Researcher: The target is a NifU family protein from an Actinomycetota bacterium, possibly just one domain: MTPEPSPTGLDAGLDAVRVFLGPDGADVTPTGWDPASGRLALRLELAGAECPECVIPQPMLGELMLGAIAEHAPEVQGVDLDDPRETDPAFTGH

The starting nanobody, numbered sequentially along its chain, is: QVQLVESGGGLVQAEGSLRLSCLVSGDTSGEIYIGWYRQAPGKQREFVARIIRGSYLDYADSVRGRFTISKDNSKKTLYLQMGSLQPEDTAVYYCRLLALRDYWGQGTQVTVSS

Modelled complex:
Amino acid sequence: MTPEPSPTGLDAGLDAVRVFLGPDGADVTPTGWDPASGRLALRLELAGAECPECVIPQPMLGELMLGAIAEHAPEVQGVDLDDPRETDPAFTGH
Amino acid sequence: QVQLVESGGGLVQAEGSLRLSCLVSGDTSGEIYIGWYRQAPGKQREFVARIIRGSYLDYADSVRGRFTISKDNSKKTLYLQMGSLQPEDTAVYYCRLLALRDYWGQGTQVTVSS
Repeated sequence: MTPEPSPTGLDAGLDAVRVFLGPDGADVTPTGWDPASGRLALRLELAGAECPECVIPQPMLGELMLGAIAEHAPEVQGVDLDDPRETDPAFTGH
Repeated sequence: QVQLVESGGGLVQAEGSLRLSCLVSGDTSGEIYIGWYRQAPGKQREFVARIIRGSYLDYADSVRGRFTISKDNSKKTLYLQMGSLQPEDTAVYYCRLLALRDYWGQGTQVTVSS
């Protein structure tokens, strides 16, 4: 459910995240927002990354995203990151 | 501005060891990570090791257990201690600092002979 208004400043927060994703060809897409819990759902986009391993690994990536986003959207209290490197068999080295 | 200057590369026999240094100068405010990457002839540049936010050590699977990254903040120097070197480790090794801008050093050649 995403019809709820996004946090004010989310776009600026996502741009701040892109500062450390962009050099490796990665991006981020918001996929949901729960204002009651302050949880922001994000998806890591790796289609442009020739070296997915070059992108910062979990759990550090989620912590950095939260820090960058909360500076611009303080109501964001946590990030739930969909990271294909942890969930997609194509990234698990087979 | 930030400058990164690598040193310590050279020719070493297989199973040997080598320590790379990266001297960091300039303003590193906003540093997200500093680390080592390498590029062998005809291959894309690949991640080797990095220190994220000054404390979290991250290694590529191919070097875990053989290489150790460390930093001496008083000397502003990043190190890569490479052990159990194999010919497959032959590459130009680069120091990288990711902050508000993406900084790379000039690289230092490591050649591992059989």

Modeller: All structures and outcomes here are computed, and none has been confirmed by experiment.

Researcher: Is it true that Leu98Ser in the binder would leave predicted binding unaffected?

Modeller: No, it would drop sharply. Leu98, in the CDR3 loop, lies against the target's Phe20 and Pro23, and with serine no reliable complex emerges. A small polar side chain probably cannot cover that hydrophobic patch.

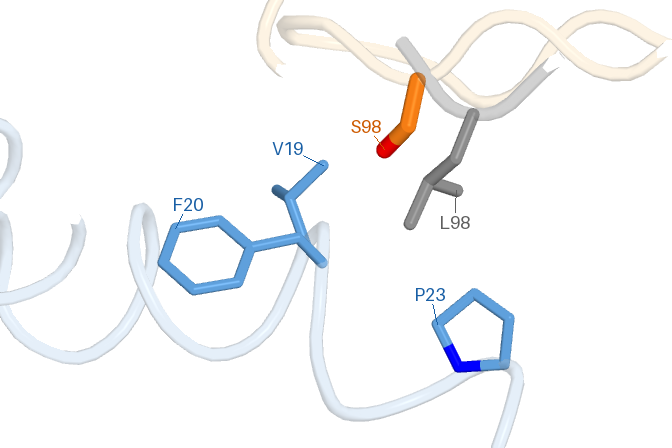
Leu98Ser near target Val19, Phe20 and Pro23, with the old side chain gray, the new one orange and target residues blue. In every panel, a dashed line is a polar contact in that particular model; the text counts only contacts that most of the models share.

Researcher: Weaker or stronger in the model: the binder with Ala99Ser?

Modeller: Neither, so the starting design remains the running best. Both versions of this CDR3 residue only graze the target's Val19, which may be why the added hydroxyl matters little.

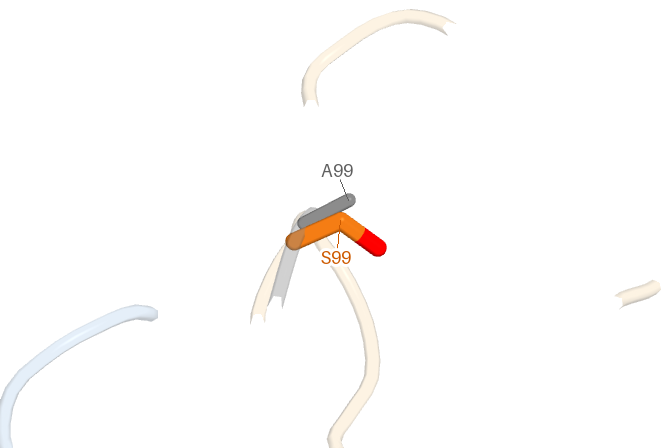
Ala99Ser, with no target residue close enough to draw.

Researcher: If you tried Ile52Val/Asp58Glu/Arg96Lys, what would you anticipate?

Modeller: A steep predicted decline, with no dependable pose. In CDR2, Ile52 normally meets target Pro57 and Met60, and Asp58 touches that same proline. In CDR3, Arg96 forms a salt bridge with target Asp24. Each change is conservative, but their effects cannot be separated.

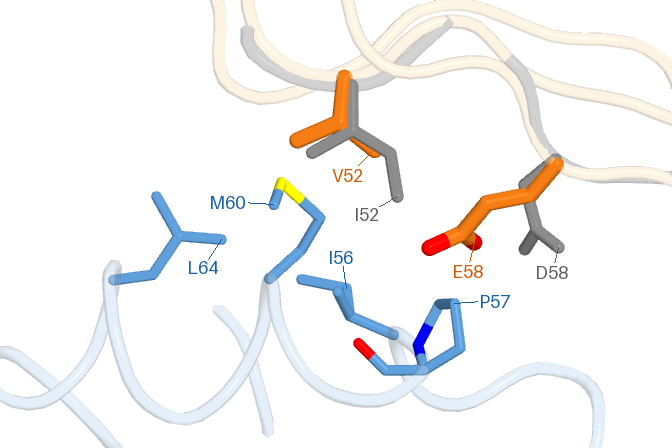
Ile52Val and Asp58Glu overlaid on the earlier pose, near target Ile56, Pro57, Met60 and Leu64.

Researcher: Would Tyr56Phe leave modelled binding unaffected?

Modeller: Yes, essentially, and it is not adopted. Either ring at this CDR2 position rests on target Met60, so the hydroxyl seems dispensable. The binder's Arg53 also reaches that methionine, without evident benefit.

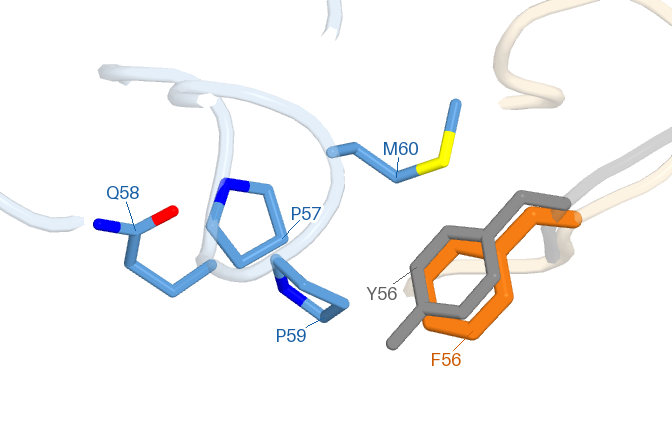
Tyr56Phe beside target Pro57, Gln58, Pro59 and Met60.

Researcher: Is the binder with Tyr33Phe predicted to be weaker or stronger?

Modeller: Stronger, and it becomes the running best. This CDR1 residue sits against target Ile56 before and after. The contact is unchanged, but a wholly nonpolar side chain plausibly suits the isoleucine better.

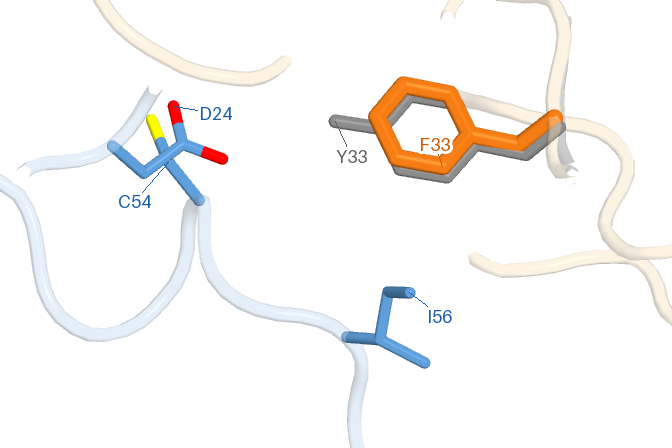
Tyr33Phe near target Asp24, Cys54 and Ile56.

Researcher: What would you expect from adding Gly30Asn/Ala99Ser/Leu100Glu?

Modeller: A predicted improvement, so all three join Phe33 in the running best. Position 30 in CDR1 has no lasting target contact either way, while 99 and 100 in CDR3 still just brush target Val19. The contacts do not explain the gain, and no single change can be credited.

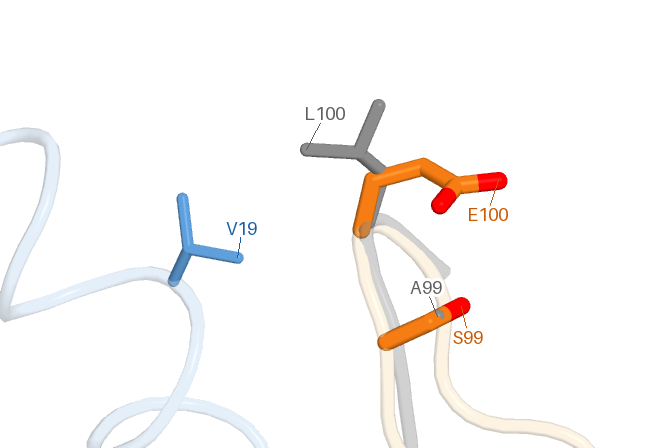
Ala99Ser and Leu100Glu near target Val19.

Researcher: Is it true that Arg50Ile would make no difference to predicted binding?

Modeller: No, it would fall a long way. Arg50 in CDR2 hydrogen-bonds to the backbone of target Glu53, Cys54 and Val55. Isoleucine's side chain cannot do that, and leans on target Ile56 instead. The binder shifts, making new framework contacts with target Glu53 and Cys54, while its Ile52 leaves target Pro57 and its Arg53 leaves target Met60. The arginine appears to hold the pose in place.

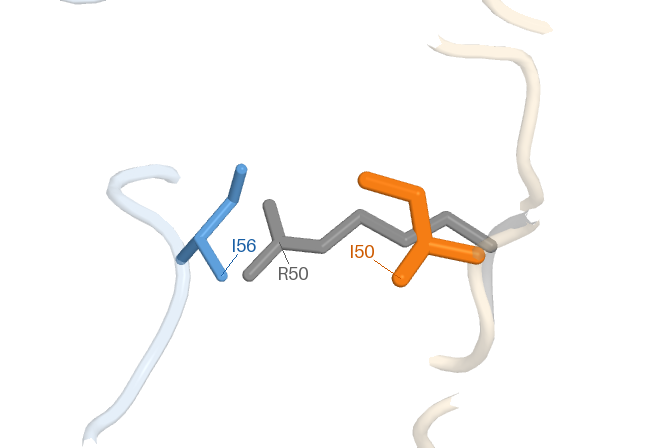
Arg50Ile near target Ile56, with the old binder overlaid on the new pose.

Researcher: Weaker or stronger with Ile52Arg?

Modeller: Much weaker in the prediction, which finds no convincing arrangement. Ile52 fits against target Pro57 and Met60, a nonpolar surface that probably accommodates a long, charged side chain poorly.

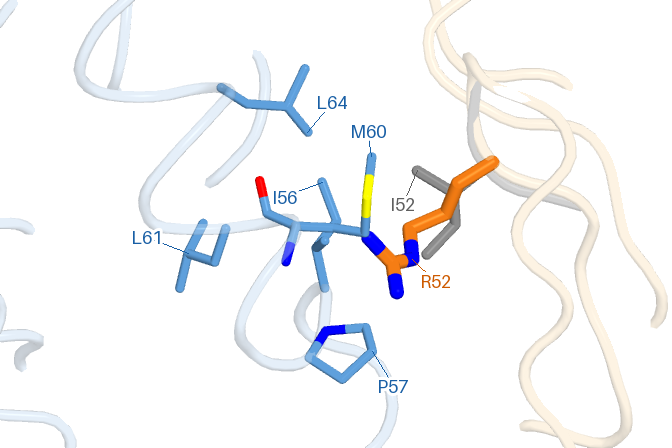
Ile52Arg overlaid on the earlier pose, near target Ile56, Pro57, Met60, Leu61 and Leu64.

Researcher: If you tried Arg96Pro, what outcome would you anticipate?

Modeller: A large decline in predicted binding, and no trustworthy pose. Proline cannot form the salt bridge to target Asp24, and it may also distort the base of CDR3.

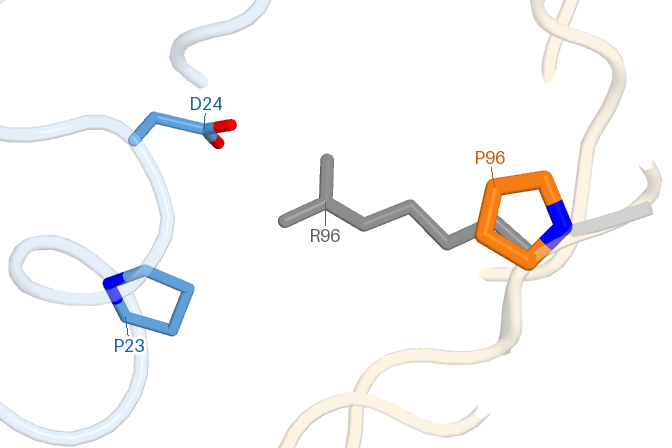
Arg96Pro overlaid on the earlier pose, near target Pro23 and Asp24.

Researcher: Would Leu98Tyr leave binding as it is?

Modeller: No, it is predicted to drop steeply, with the binder's placement uncertain. Since serine also fares badly, the patch at target Phe20 and Pro23 seems to want something nonpolar and about the size of leucine.

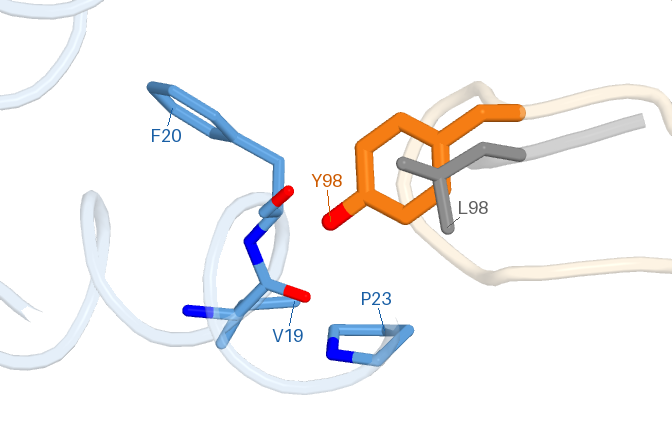
Leu98Tyr beside target Val19, Phe20 and Pro23.

Researcher: Does Tyr56Phe/Ser99Gly/Asp102Leu come out weaker or stronger?

Modeller: Far weaker, as modelled. Binder positions 56 and 99 lose touch with target Met60 and Val19 respectively, though Leu102 in CDR3 keeps the aspartate's contact with target Pro23. The binder's Arg45 gains a salt bridge to target Asp24, but Ile32, Arg53 and Leu98 come away from target Phe20, Leu64 and Pro23 respectively. Tyr56Phe was harmless earlier, which casts suspicion on the other two without settling it.

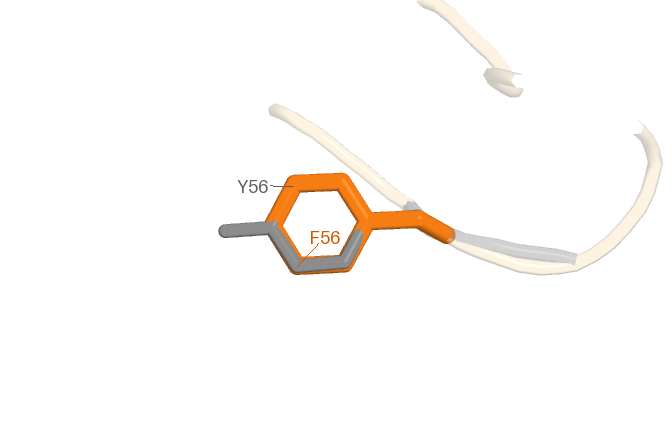
Tyr56Phe, with the old binder overlaid on the new pose and no target residue close enough to draw.

Researcher: What would you anticipate from Arg96Met?

Modeller: A major predicted decline. Methionine settles against target Pro23 and offers Asp24 no charge. The binder's Tyr37 and Arg50 turn to that aspartate, giving up their contacts with target Cys54 and the Glu53 backbone respectively. Filling the vacancy apparently disrupts the neighbouring part of the interface.

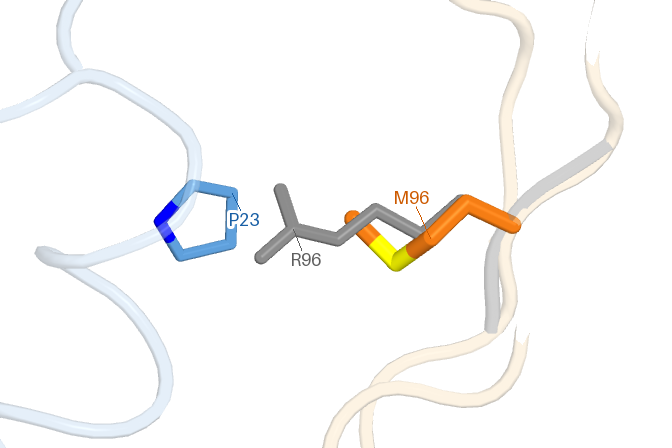
Arg96Met near target Pro23, with the old binder overlaid on the new pose.

Researcher: Is it true that Asp102Met would leave predicted binding unaffected?

Modeller: No, it would drop greatly. Asp102 lies against target Pro23, whereas methionine only skims target Phe20. As in the candidate containing Leu102, binder Arg45 pairs with target Asp24 while Ile32, Arg53 and Leu98 each lose a contact. That repetition suggests a hydrophobic residue here unsettles the pose.

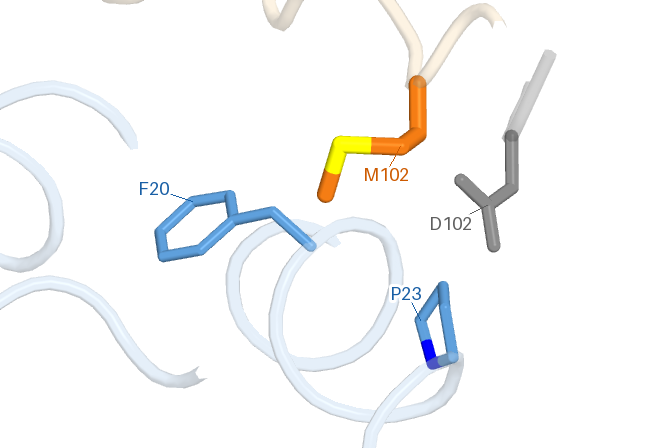
Asp102Met near target Phe20 and Pro23.

Researcher: Weaker or stronger: Tyr56Leu/Asp58Val/Asp102Met?

Modeller: Predicted to be much weaker, with no clear binding mode. The original residues touch target Met60, Pro57 and Pro23 respectively. Asp102Met is damaging alone, so this says little about the other two changes.

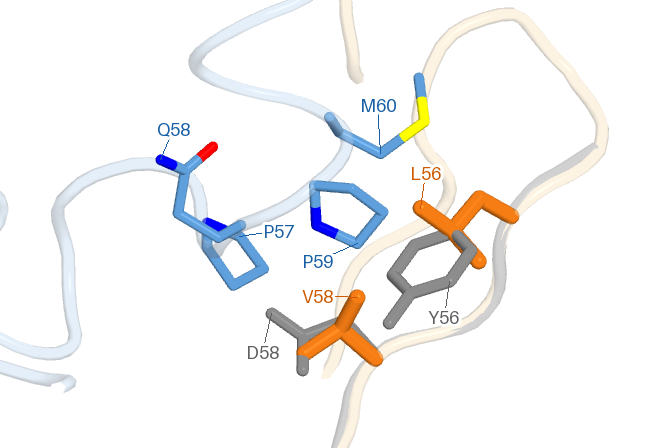
Tyr56Leu and Asp58Val overlaid on the earlier pose, near target Pro57, Gln58, Pro59 and Met60.

Researcher: And if you tried Tyr56Leu by itself?

Modeller: I would expect a large decline. Leucine still meets target Met60, so the contacts alone do not account for it. Given that phenylalanine is tolerated, a flat aromatic face may be what suits the methionine's sulfur-containing side chain.

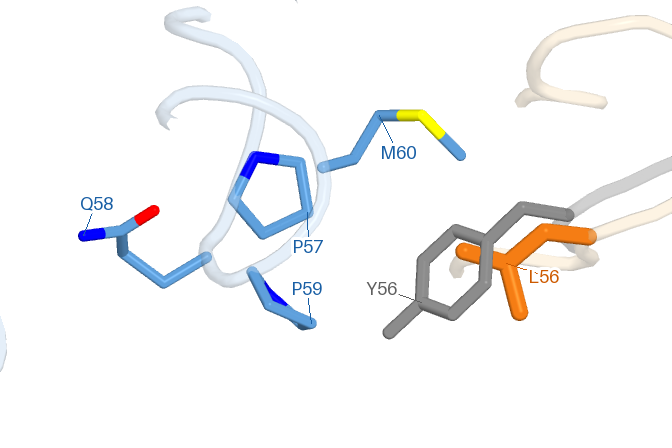
Tyr56Leu beside target Pro57, Gln58, Pro59 and Met60.

Researcher: Would Asn30Gly/Leu98Ile/Glu100Leu leave modelled binding unchanged?

Modeller: No, it would fall sharply. Binder positions 30 and 100 revert to their starting residues and make little or no contact, as before. Ile98 keeps target Phe20 but misses Pro23, and binder Arg53 loses target Met60. Isoleucine's different branching may fit poorly, but the reversions could share the blame.

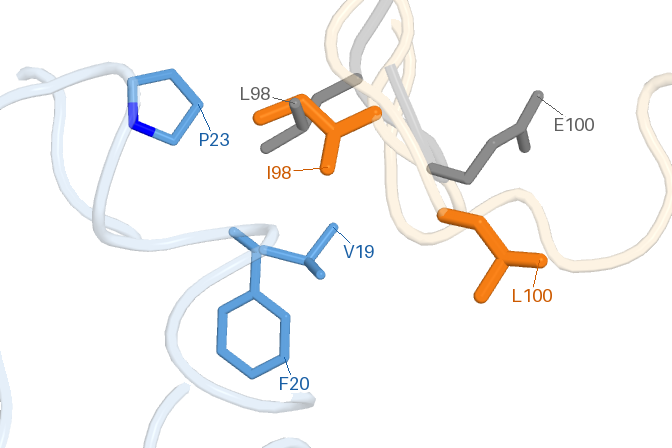
Leu98Ile and Glu100Leu near target Val19, Phe20 and Pro23.

Researcher: Is the prediction weaker or stronger for Arg96Tyr?

Modeller: Far weaker, and no pose is convincing. Like proline and methionine, tyrosine lacks a positive charge for target Asp24, the likeliest common reason for all three losses.

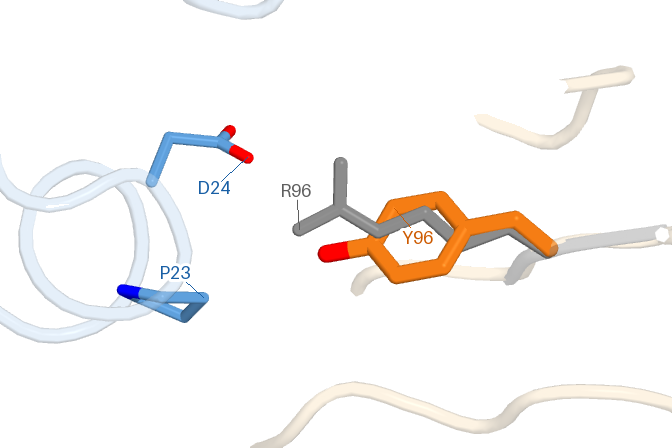
Arg96Tyr overlaid on the earlier pose, near target Pro23 and Asp24.

Researcher: What outcome would you anticipate for Asp58Leu?

Modeller: A severe predicted decline, again without a credible complex. Asp58 touches target Pro57, which leucine might seem to suit, so that contact does not explain the result. The aspartate may instead help organize the binder's own CDR2.

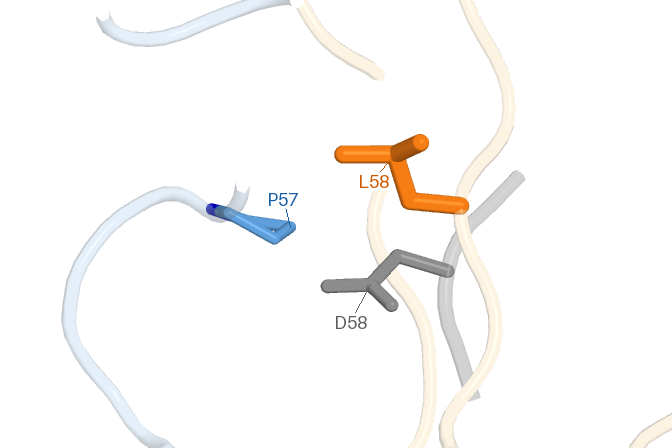
Asp58Leu near target Pro57.

Researcher: Is it true that Phe33Val would leave predicted binding unaffected?

Modeller: No, it would rise, and this becomes the running best. Valine keeps the contact with target Ile56, while binder Arg50 takes over from Asp58 against target Pro57. A compact nonpolar residue may let the surfaces settle together more comfortably.

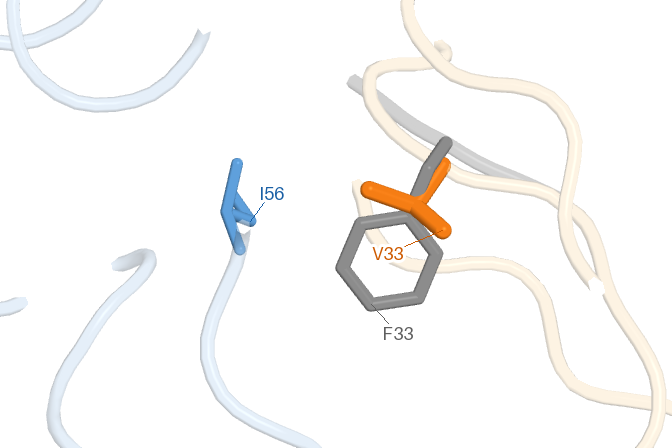
Phe33Val beside target Ile56.

Researcher: Which design is best overall?

Modeller: That last candidate, carrying Gly30Asn/Tyr33Val/Ala99Ser/Leu100Glu. It has a confidently modelled interface and is predicted to bind far better than the starting design.

Its sequence is: QVQLVESGGGLVQAEGSLRLSCLVSGDTSNEIVIGWYRQAPGKQREFVARIIRGSYLDYADSVRGRFTISKDNSKKTLYLQMGSLQPEDTAVYYCRLLSERDYWGQGTQVTVSS

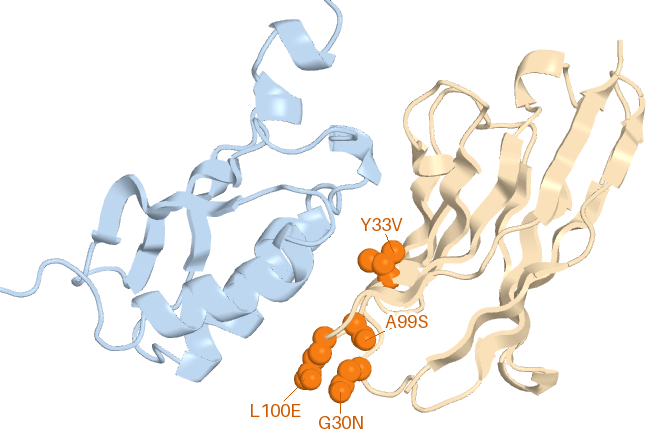
The final complex, with the target pale blue, the binder pale orange and side chains that differ from the start as orange spheres.

Researcher: What does this target want from a binder?

Modeller: The predictions favor two arginine anchors, Arg96 for the charge of target Asp24 and Arg50 for the backbone from target Glu53 to Val55. Around them they favor closely fitted nonpolar side chains: Leu98 on target Phe20 and Pro23, Ile52 on target Pro57 and Met60, an aromatic ring at binder position 56 on that methionine, and a small hydrophobic residue at binder position 33 on target Ile56. The binder's Ile32, Tyr37, Gln44, Phe47 and Arg53 also line the interface, but no candidate varies them.

At the binder's edge, Asn30, Ser99 and Glu100 are favored as a group. The changes to avoid, by these predictions, are removing either anchor, altering the size or polarity of Leu98, putting a charge at position 52, and replacing the binder's Asp58 or Asp102 with hydrophobic residues, even though each lies near a target proline.